Engineer: The target is a DUF5655 domain-containing protein from an unclassified Microbacterium, possibly just one domain of it.

Target sequence: MDQEPTVEQYLDGKSPEVVALYDRFIELAEGCGPFIYSVNKSAITIKGTRRGFAGVVPGDDHLRGYLDLTRAIGADPRIQRSAPYESRLFVNYFRVTSLDEMDDTFAQWLAEAYEVGRGAHLAGPKQR

Starting nanobody, numbered sequentially along the chain: EVQLVESGGGLVQAGGSLRLSCVASGIDIDWILMAWYRQPPGNERDWVATIHFESTMYADSVKGRFTVSRDNAKNTLYLQMNSLEPEDTATYYCWDAFDNIWGQGTLVTVSS

The two are predicted to dock like this:
Amino acid sequence: MDQEPTVEQYLDGKSPEVVALYDRFIELAEGCGPFIYSVNKSAITIKGTRRGFAGVVPGDDHLRGYLDLTRAIGADPRIQRSAPYESRLFVNYFRVTSLDEMDDTFAQWLAEAYEVGRGAHLAGPKQR
Amino acid sequence: EVQLVESGGGLVQAGGSLRLSCVASGIDIDWILMAWYRQPPGNERDWVATIHFESTMYADSVKGRFTVSRDNAKNTLYLQMNSLEPEDTATYYCWDAFDNIWGQGTLVTVSS
Repeated sequence: MDQEPTVEQYLDGKSPEVVALYDRFIELAEGCGPFIYSVNKSAITIKGTRRGFAGVVPGDDHLRGYLDLTRAIGADPRIQRSAPYESRLFVNYFRVTSLDEMDDTFAQWLAEAYEVGRGAHLAGPKQR
Repeated sequence: EVQLVESGGGLVQAGGSLRLSCVASGIDIDWILMAWYRQPPGNERDWVATIHFESTMYADSVKGRFTVSRDNAKNTLYLQMNSLEPEDTATYYCWDAFDNIWGQGTLVTVSS
């Protein structure tokens, strides 16, 4: 119960290349704003103020994960699948093998996911 | 190797209930989007319900009657089906959106 896997435990035994992919992903996410980790058995997930928005599963020579967006990402070799999730959301599963793949376009996808994590498309309980 | 195995289908009278199970192996389902679909005889496969972490969604035709859930310790996805109607007759499939893998299906027949 109080022995949740840590990020270090997930990364233990991963190649320096995979750790660098993970670090780049987190660097991009930190650039969007504050979030918290929600680490489970299989994945390192990150949550904004309203909901989770992304997560990663480090592999042996790649980084897999998902991004929750309000759209399906179109044809791109980094996107393995997109699926409808809620009435306005899509989960987009990615796989990357190099830092070059986490470019400005990937950063934009992550910024879109971050806005889902904030619930920016939803009205709050009270507005000014 | 990822596999999904549905069970729990069968013959039930209208107004009855069934609980479907989908046991996954080769992947932990605690972090991926899972869904139930159904294919009525002679028809296309229709979406029924989706679960992703705490979020659940339902097709309008089943809302209020069906509940999707999972037991991460058993790596099993469930569909609780209440107040069944003859129109619910179909083969029910679970779907792993991460791997794009389907189970073999389990037949539900609702008689009037």

Analyst: All structures and binding outcomes here are computed predictions, not assay measurements.

Engineer: What does Leu33 to Ile do in the binder's CDR1?

Analyst: It is predicted to be harmful. Leucine rests against the target's Tyr85 and Val91, and its backbone hydrogen-bonds to target Tyr93. With isoleucine, no reliable binding arrangement emerges. Both are equally large and hydrophobic, so exact shape may matter here.

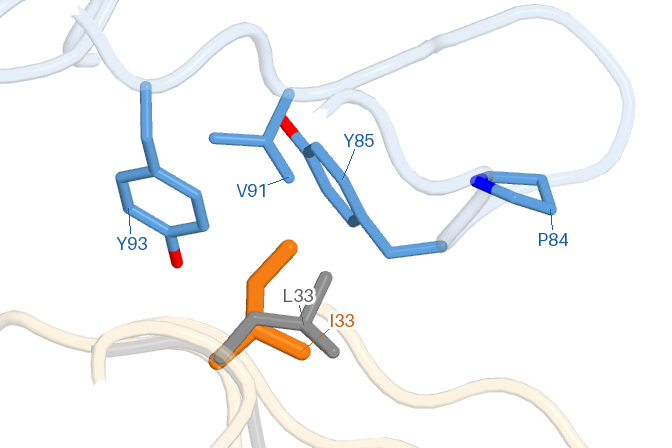
Binder Leu33 to Ile near target Tyr85, Val91 and Tyr93, with the old side chain gray, the new one orange and target residues blue. These views use one predicted model apiece and draw its polar contacts as dashes; the text counts only contacts that most of the models share.

Engineer: And its neighbor, Ile32 to Val?

Analyst: That is predicted to be neutral. Either residue only grazes target Tyr93, so the missing carbon probably contributes little. Binder Trp31 loses its packing against target Ser42 without apparent cost. The starting design remains the incumbent.

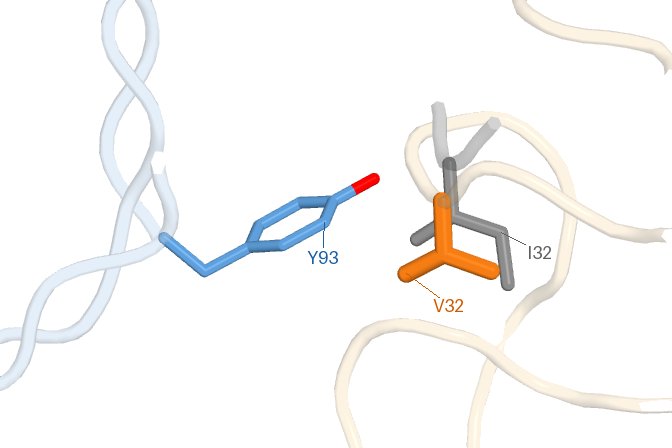
Binder Ile32 to Val beside target Tyr93.

Engineer: What about Leu33 to Asn?

Analyst: This mutant is predicted to diminish binding sharply. Its placement on the target is uncertain, but a polar amide is plausibly a poor substitute for leucine against the nonpolar surfaces of target Tyr85 and Val91.

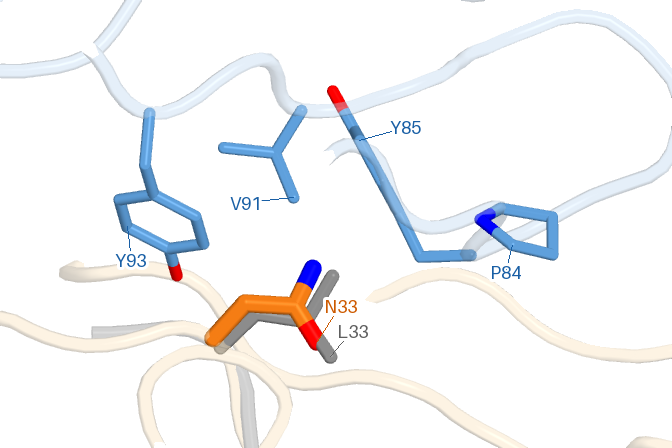
Binder Leu33 to Asn near target Tyr85, Val91 and Tyr93.

Engineer: In CDR3, how does Trp95 to Met fare?

Analyst: The mutation is predicted to be deleterious. Tryptophan lies against target Ala83, while the methionine mutant has no dependable pose. A broad, rigid ring may support the interface in a way that a flexible chain cannot.

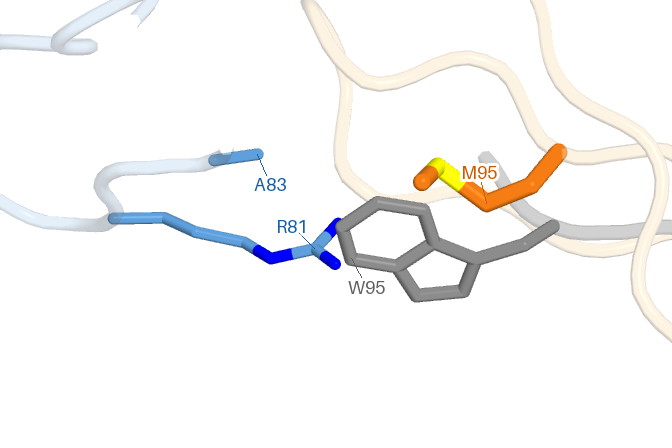
Binder Trp95 to Met near target Arg81 and Ala83.

Engineer: And Ser55 to Met, in CDR2?

Analyst: It is predicted to be harmful. Serine sits against target Tyr85 and hydrogen-bonds to target Glu86. Methionine has no hydroxyl to offer that carboxylate and only brushes Tyr85, which likely explains the loss.

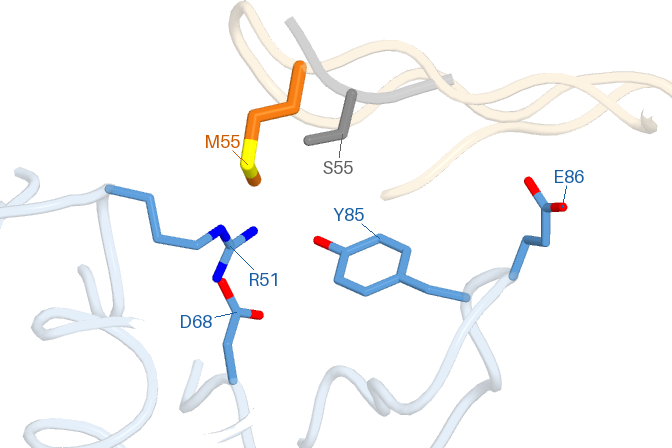
Binder Ser55 to Met near target Tyr85 and Glu86.

Engineer: What happens with Asn100 to Ser in CDR3?

Analyst: The change is predicted to be harmless. Both residues lean on target Arg81, suggesting that the amide is dispensable. Binder Trp31 again slips off target Ser42. With no gain, the incumbent stays.

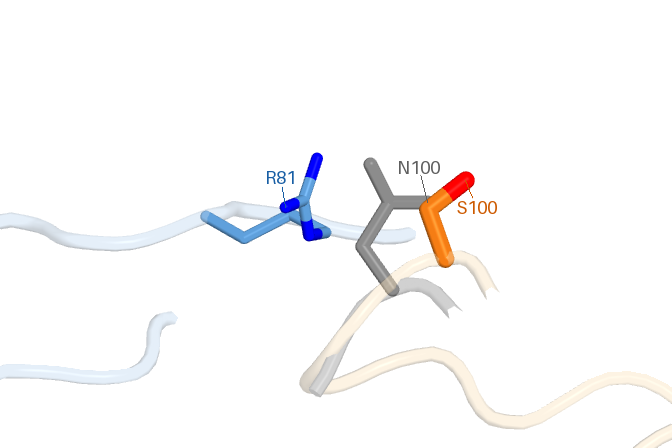
Binder Asn100 to Ser beside target Arg81.

Engineer: How about Asp28 to Ala in CDR1?

Analyst: It is predicted to be neutral. Aspartate forms a salt bridge with target Lys41 and both packs against and hydrogen-bonds to target Ser42, whereas alanine merely skims Ser42. Polar contacts with this target loop may be worth little because water competes for them.

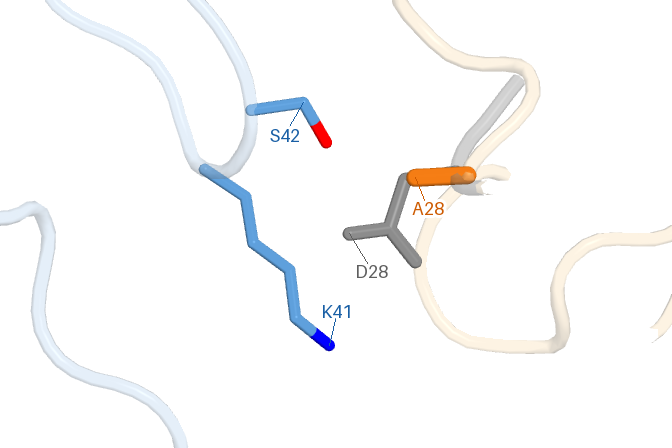
Binder Asp28 to Ala near target Lys41 and Ser42.

Engineer: What does Ala97 to Trp do in CDR3?

Analyst: It is predicted to be severely deleterious. Alanine's backbone hydrogen-bonds to target Arg81, and with tryptophan the complex cannot be placed reliably. Such a close backbone approach may leave no room for a bulky ring.

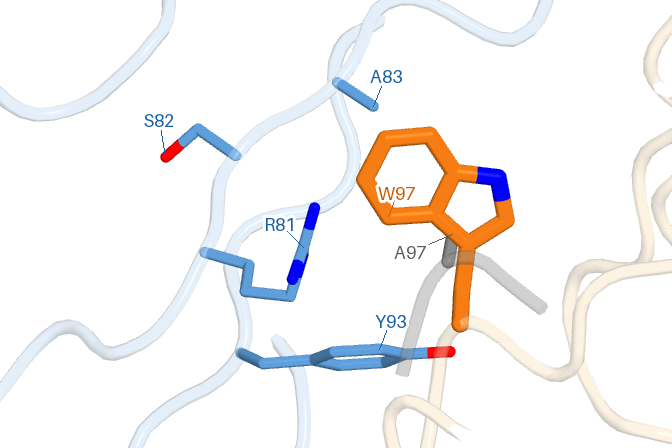
Binder Ala97 to Trp near target Arg81, Ala83 and Tyr93.

Engineer: And Leu33 to Tyr?

Analyst: This is predicted to diminish binding greatly. No trustworthy pose shows why, though tyrosine could be too large for the space leucine fills beside target Tyr85 and Val91.

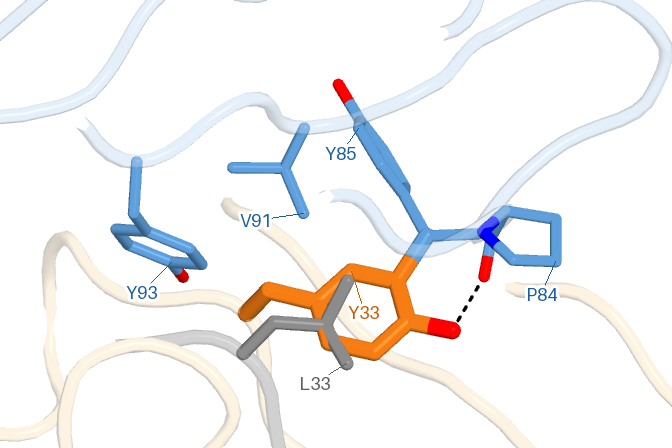
Binder Leu33 to Tyr near target Tyr85, Val91 and Tyr93.

Engineer: Also in CDR1, what about Asp30 to Tyr?

Analyst: It is predicted to boost binding, and this mutant becomes the incumbent. Aspartate's hydrogen bond to target Ser42 disappears, and tyrosine makes no lasting target contact. Elsewhere, binder Trp31 gains a hydrogen bond to Ser42, while binder Ser55 and Met57 gain packing against target Glu86 and Pro84, respectively. Binder Asp28 loses its salt bridge, and binder Phe53 leaves target Thr45. The benefit may be an indirect resettling of the loops, but the contacts do not establish that.

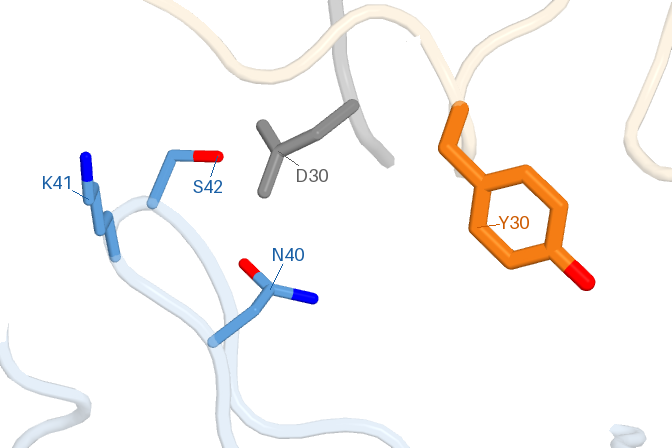
Binder Asp30 to Tyr near target Asn40, Lys41 and Ser42.

Engineer: With Tyr30 in place, how does Phe98 to Tyr fare in CDR3?

Analyst: It is predicted to be very harmful. In the incumbent, phenylalanine nestles against target Val57, Arg64, Gly65 and Tyr93, with backbone hydrogen bonds to target Arg64 and Arg81. Tyrosine keeps only the Tyr93 contact, and binder Trp31 shifts from target Tyr66 toward Arg64 and Tyr93. The added hydroxyl probably cannot be accommodated, displacing the ring.

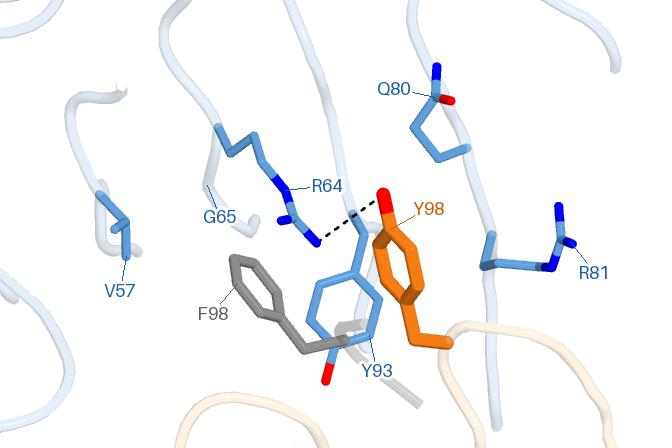
Binder Phe98 to Tyr among target Val57, Arg64, Gly65 and Tyr93.

Engineer: What about Met57 to Trp in CDR2?

Analyst: That mutation is predicted to be strongly deleterious. Methionine lies along target Pro84, Tyr85 and Glu86, while the tryptophan mutant has no convincing pose. A slender, flexible chain may follow this surface better than a rigid ring.

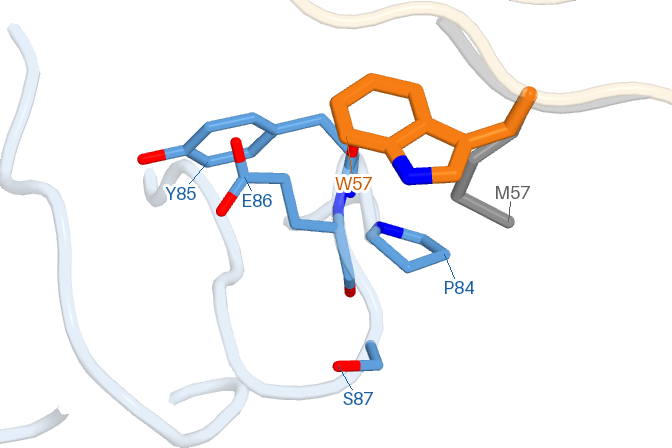
Binder Met57 to Trp, laid onto the earlier design's pose, near target Pro84, Tyr85 and Glu86.

Engineer: And Thr50 to Ile in the same loop?

Analyst: It is predicted to diminish binding. Threonine hardly reaches target Pro84, whereas isoleucine packs against target Tyr85. The contacts do not explain the decline, and they show that extra packing need not help.

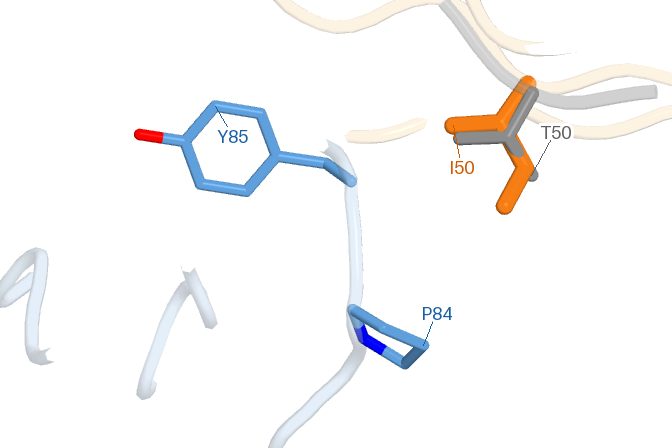
Binder Thr50 to Ile near target Pro84 and Tyr85.

Engineer: What does Phe98 to Trp do?

Analyst: It is predicted to be beneficial, so Trp98 joins Tyr30 in the incumbent. Tryptophan keeps the packing against target Val57, Arg64, Gly65 and Tyr93 and the backbone bond to Arg64. The backbone bond to target Arg81 drops out here, as does binder Asp99's salt bridge with Arg64. The broader ring may cover this patch more fully, without tyrosine's projecting hydroxyl.

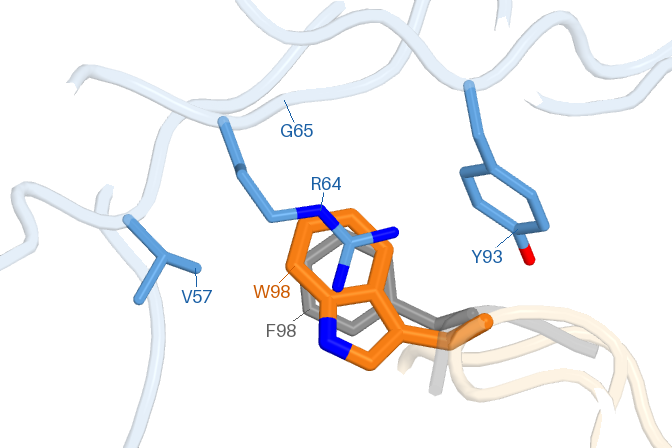
Binder Phe98 to Trp among target Val57, Arg64, Gly65 and Tyr93.

Engineer: From there, what about Trp98 to Leu?

Analyst: Leucine is predicted to be highly deleterious. It still touches target Arg64 and Tyr93 but loses Val57, Gly65 and the backbone bond. Binder Trp31 moves from target Ala43 and Tyr66 toward Gly65 and Tyr93. Hydrophobicity alone seems insufficient where a flat ring fits.

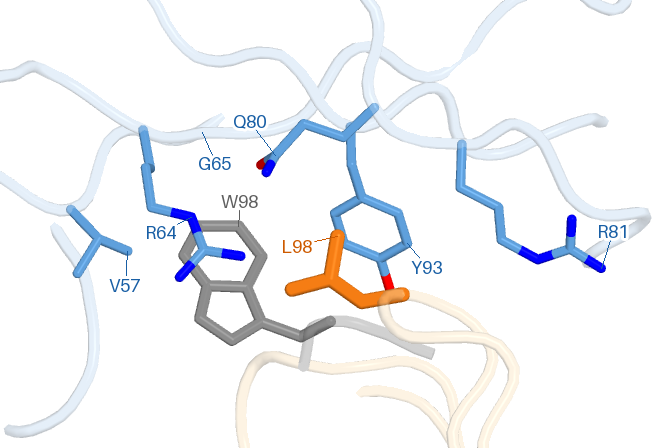
Binder Trp98 to Leu among target Val57, Arg64, Gly65 and Tyr93.

Engineer: How does His52 to Tyr fare in CDR2?

Analyst: It is predicted to be helpful and is carried into the incumbent. Histidine packs only against target Tyr85. Tyrosine also reaches target Tyr66, Asp68 and Val91, and hydrogen-bonds to Asp68. The longer side chain appears to suit this mixed surface, giving nonpolar neighbors a ring and the carboxylate a hydroxyl.

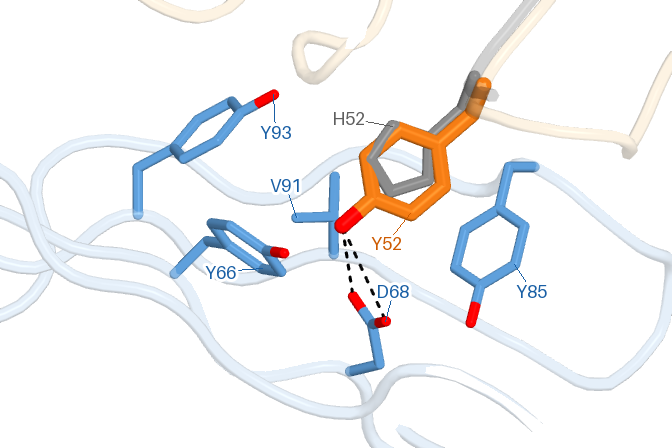
Binder His52 to Tyr among target Tyr66, Asp68, Tyr85 and Val91.

Engineer: And Leu33 to Val on that background?

Analyst: It is predicted to be harmless, with no gain, so leucine stays. Valine gives up leucine's current contact with target Ala83 but keeps target Val91 and the backbone bond to target Tyr93. Binder Asp28 adds a backbone bond to target Ser42. Valine branches like isoleucine, so branching alone cannot explain that earlier loss, although the surrounding design now differs too.

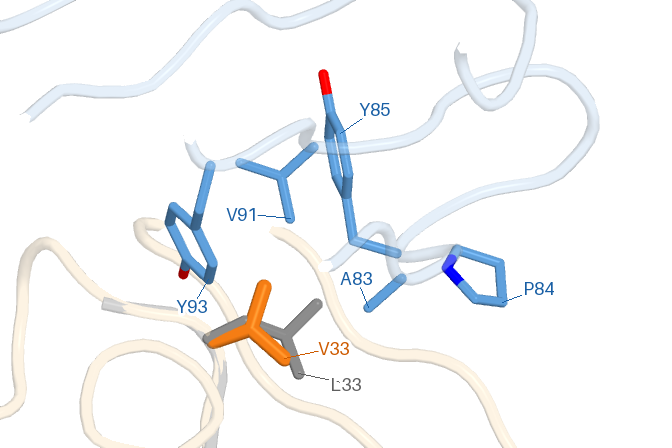
Binder Leu33 to Val near target Ala83, Val91 and Tyr93.

Engineer: What about Leu33 to Pro?

Analyst: Proline is predicted to diminish binding drastically. The pose becomes uncertain. Proline lacks a backbone NH and constrains the chain, either of which could disrupt the hydrogen bond to target Tyr93.

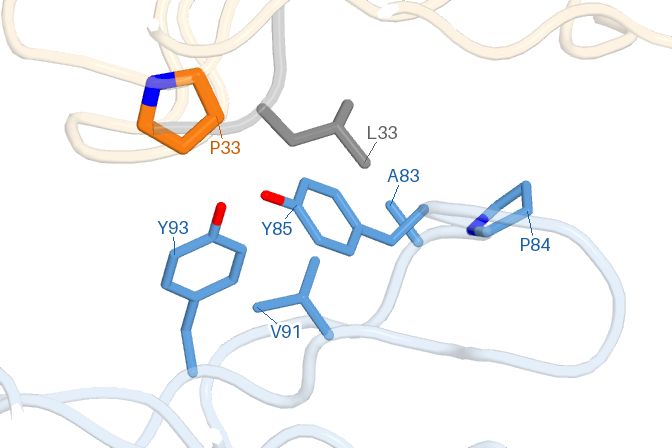
Binder Leu33 to Pro near target Ala83, Val91 and Tyr93.

Engineer: And Trp31 to Phe in CDR1?

Analyst: It is predicted to be neutral, leaving the incumbent unchanged. Both rings rest against target Ser42, Ala43, Val57 and Tyr66, so the smaller aromatic seems sufficient. Binder Asp99 regains its salt bridge with target Arg64, without evident benefit.

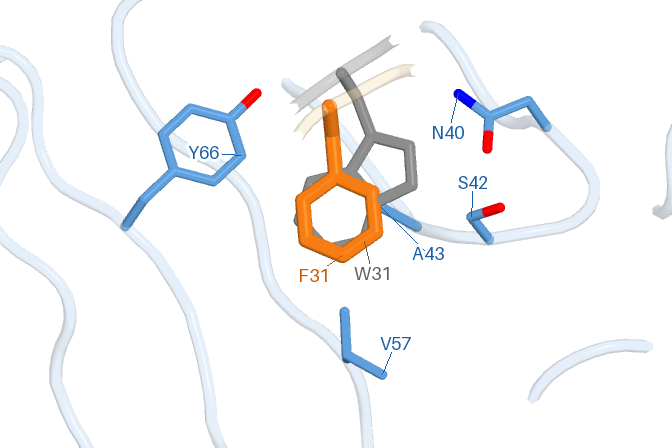
Binder Trp31 to Phe among target Ser42, Ala43, Val57 and Tyr66.

Engineer: Which design comes out best overall?

Analyst: The one carrying Asp30 to Tyr, Phe98 to Trp and His52 to Tyr. It is predicted to bind far better than the start, with a confidently modelled interface.

Final sequence: EVQLVESGGGLVQAGGSLRLSCVASGIDIYWILMAWYRQPPGNERDWVATIYFESTMYADSVKGRFTVSRDNAKNTLYLQMNSLEPEDTATYYCWDAWDNIWGQGTLVTVSS

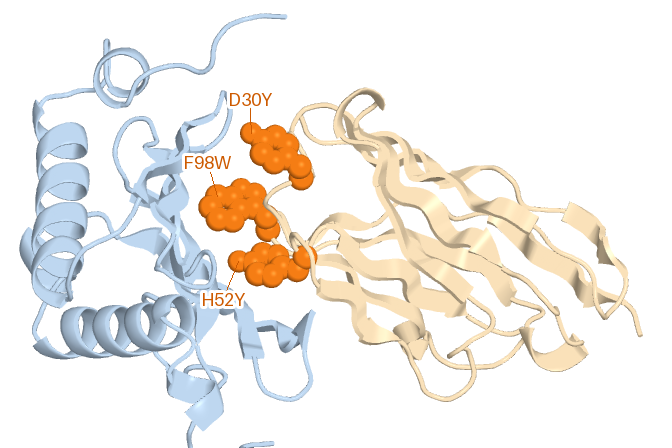
The final complex, with the target pale blue, the binder pale orange and the side chains that differ from the start as orange spheres.

Engineer: What does this target want from a binder?

Analyst: The predictions favor well-fitted aromatic rings against its strands: binder Trp98 on target Val57, Arg64, Gly65 and Tyr93, binder Tyr52 reaching target Asp68, and Trp or Phe at binder position 31 against target Ala43, Val57 and Tyr66. Binder position 33 suits Leu or Val, with its backbone bonded to target Tyr93.

They also favor keeping binder Thr50, Ser55 and Met57 along target Pro84 to Glu86, and binder Trp95 and the small Ala97 by target Arg81. Binder Tyr30 helps, apparently indirectly, while binder positions 28, 32 and 100 tolerate the smaller residues tried.

In the binder, the predictions argue against added bulk at 50, 55, 57 and 97, Met at 95, Tyr or Leu at 98, and Ile, Asn, Tyr or Pro at 33. Close fit appears to count for more than the salt bridges to target Lys41 and Arg64.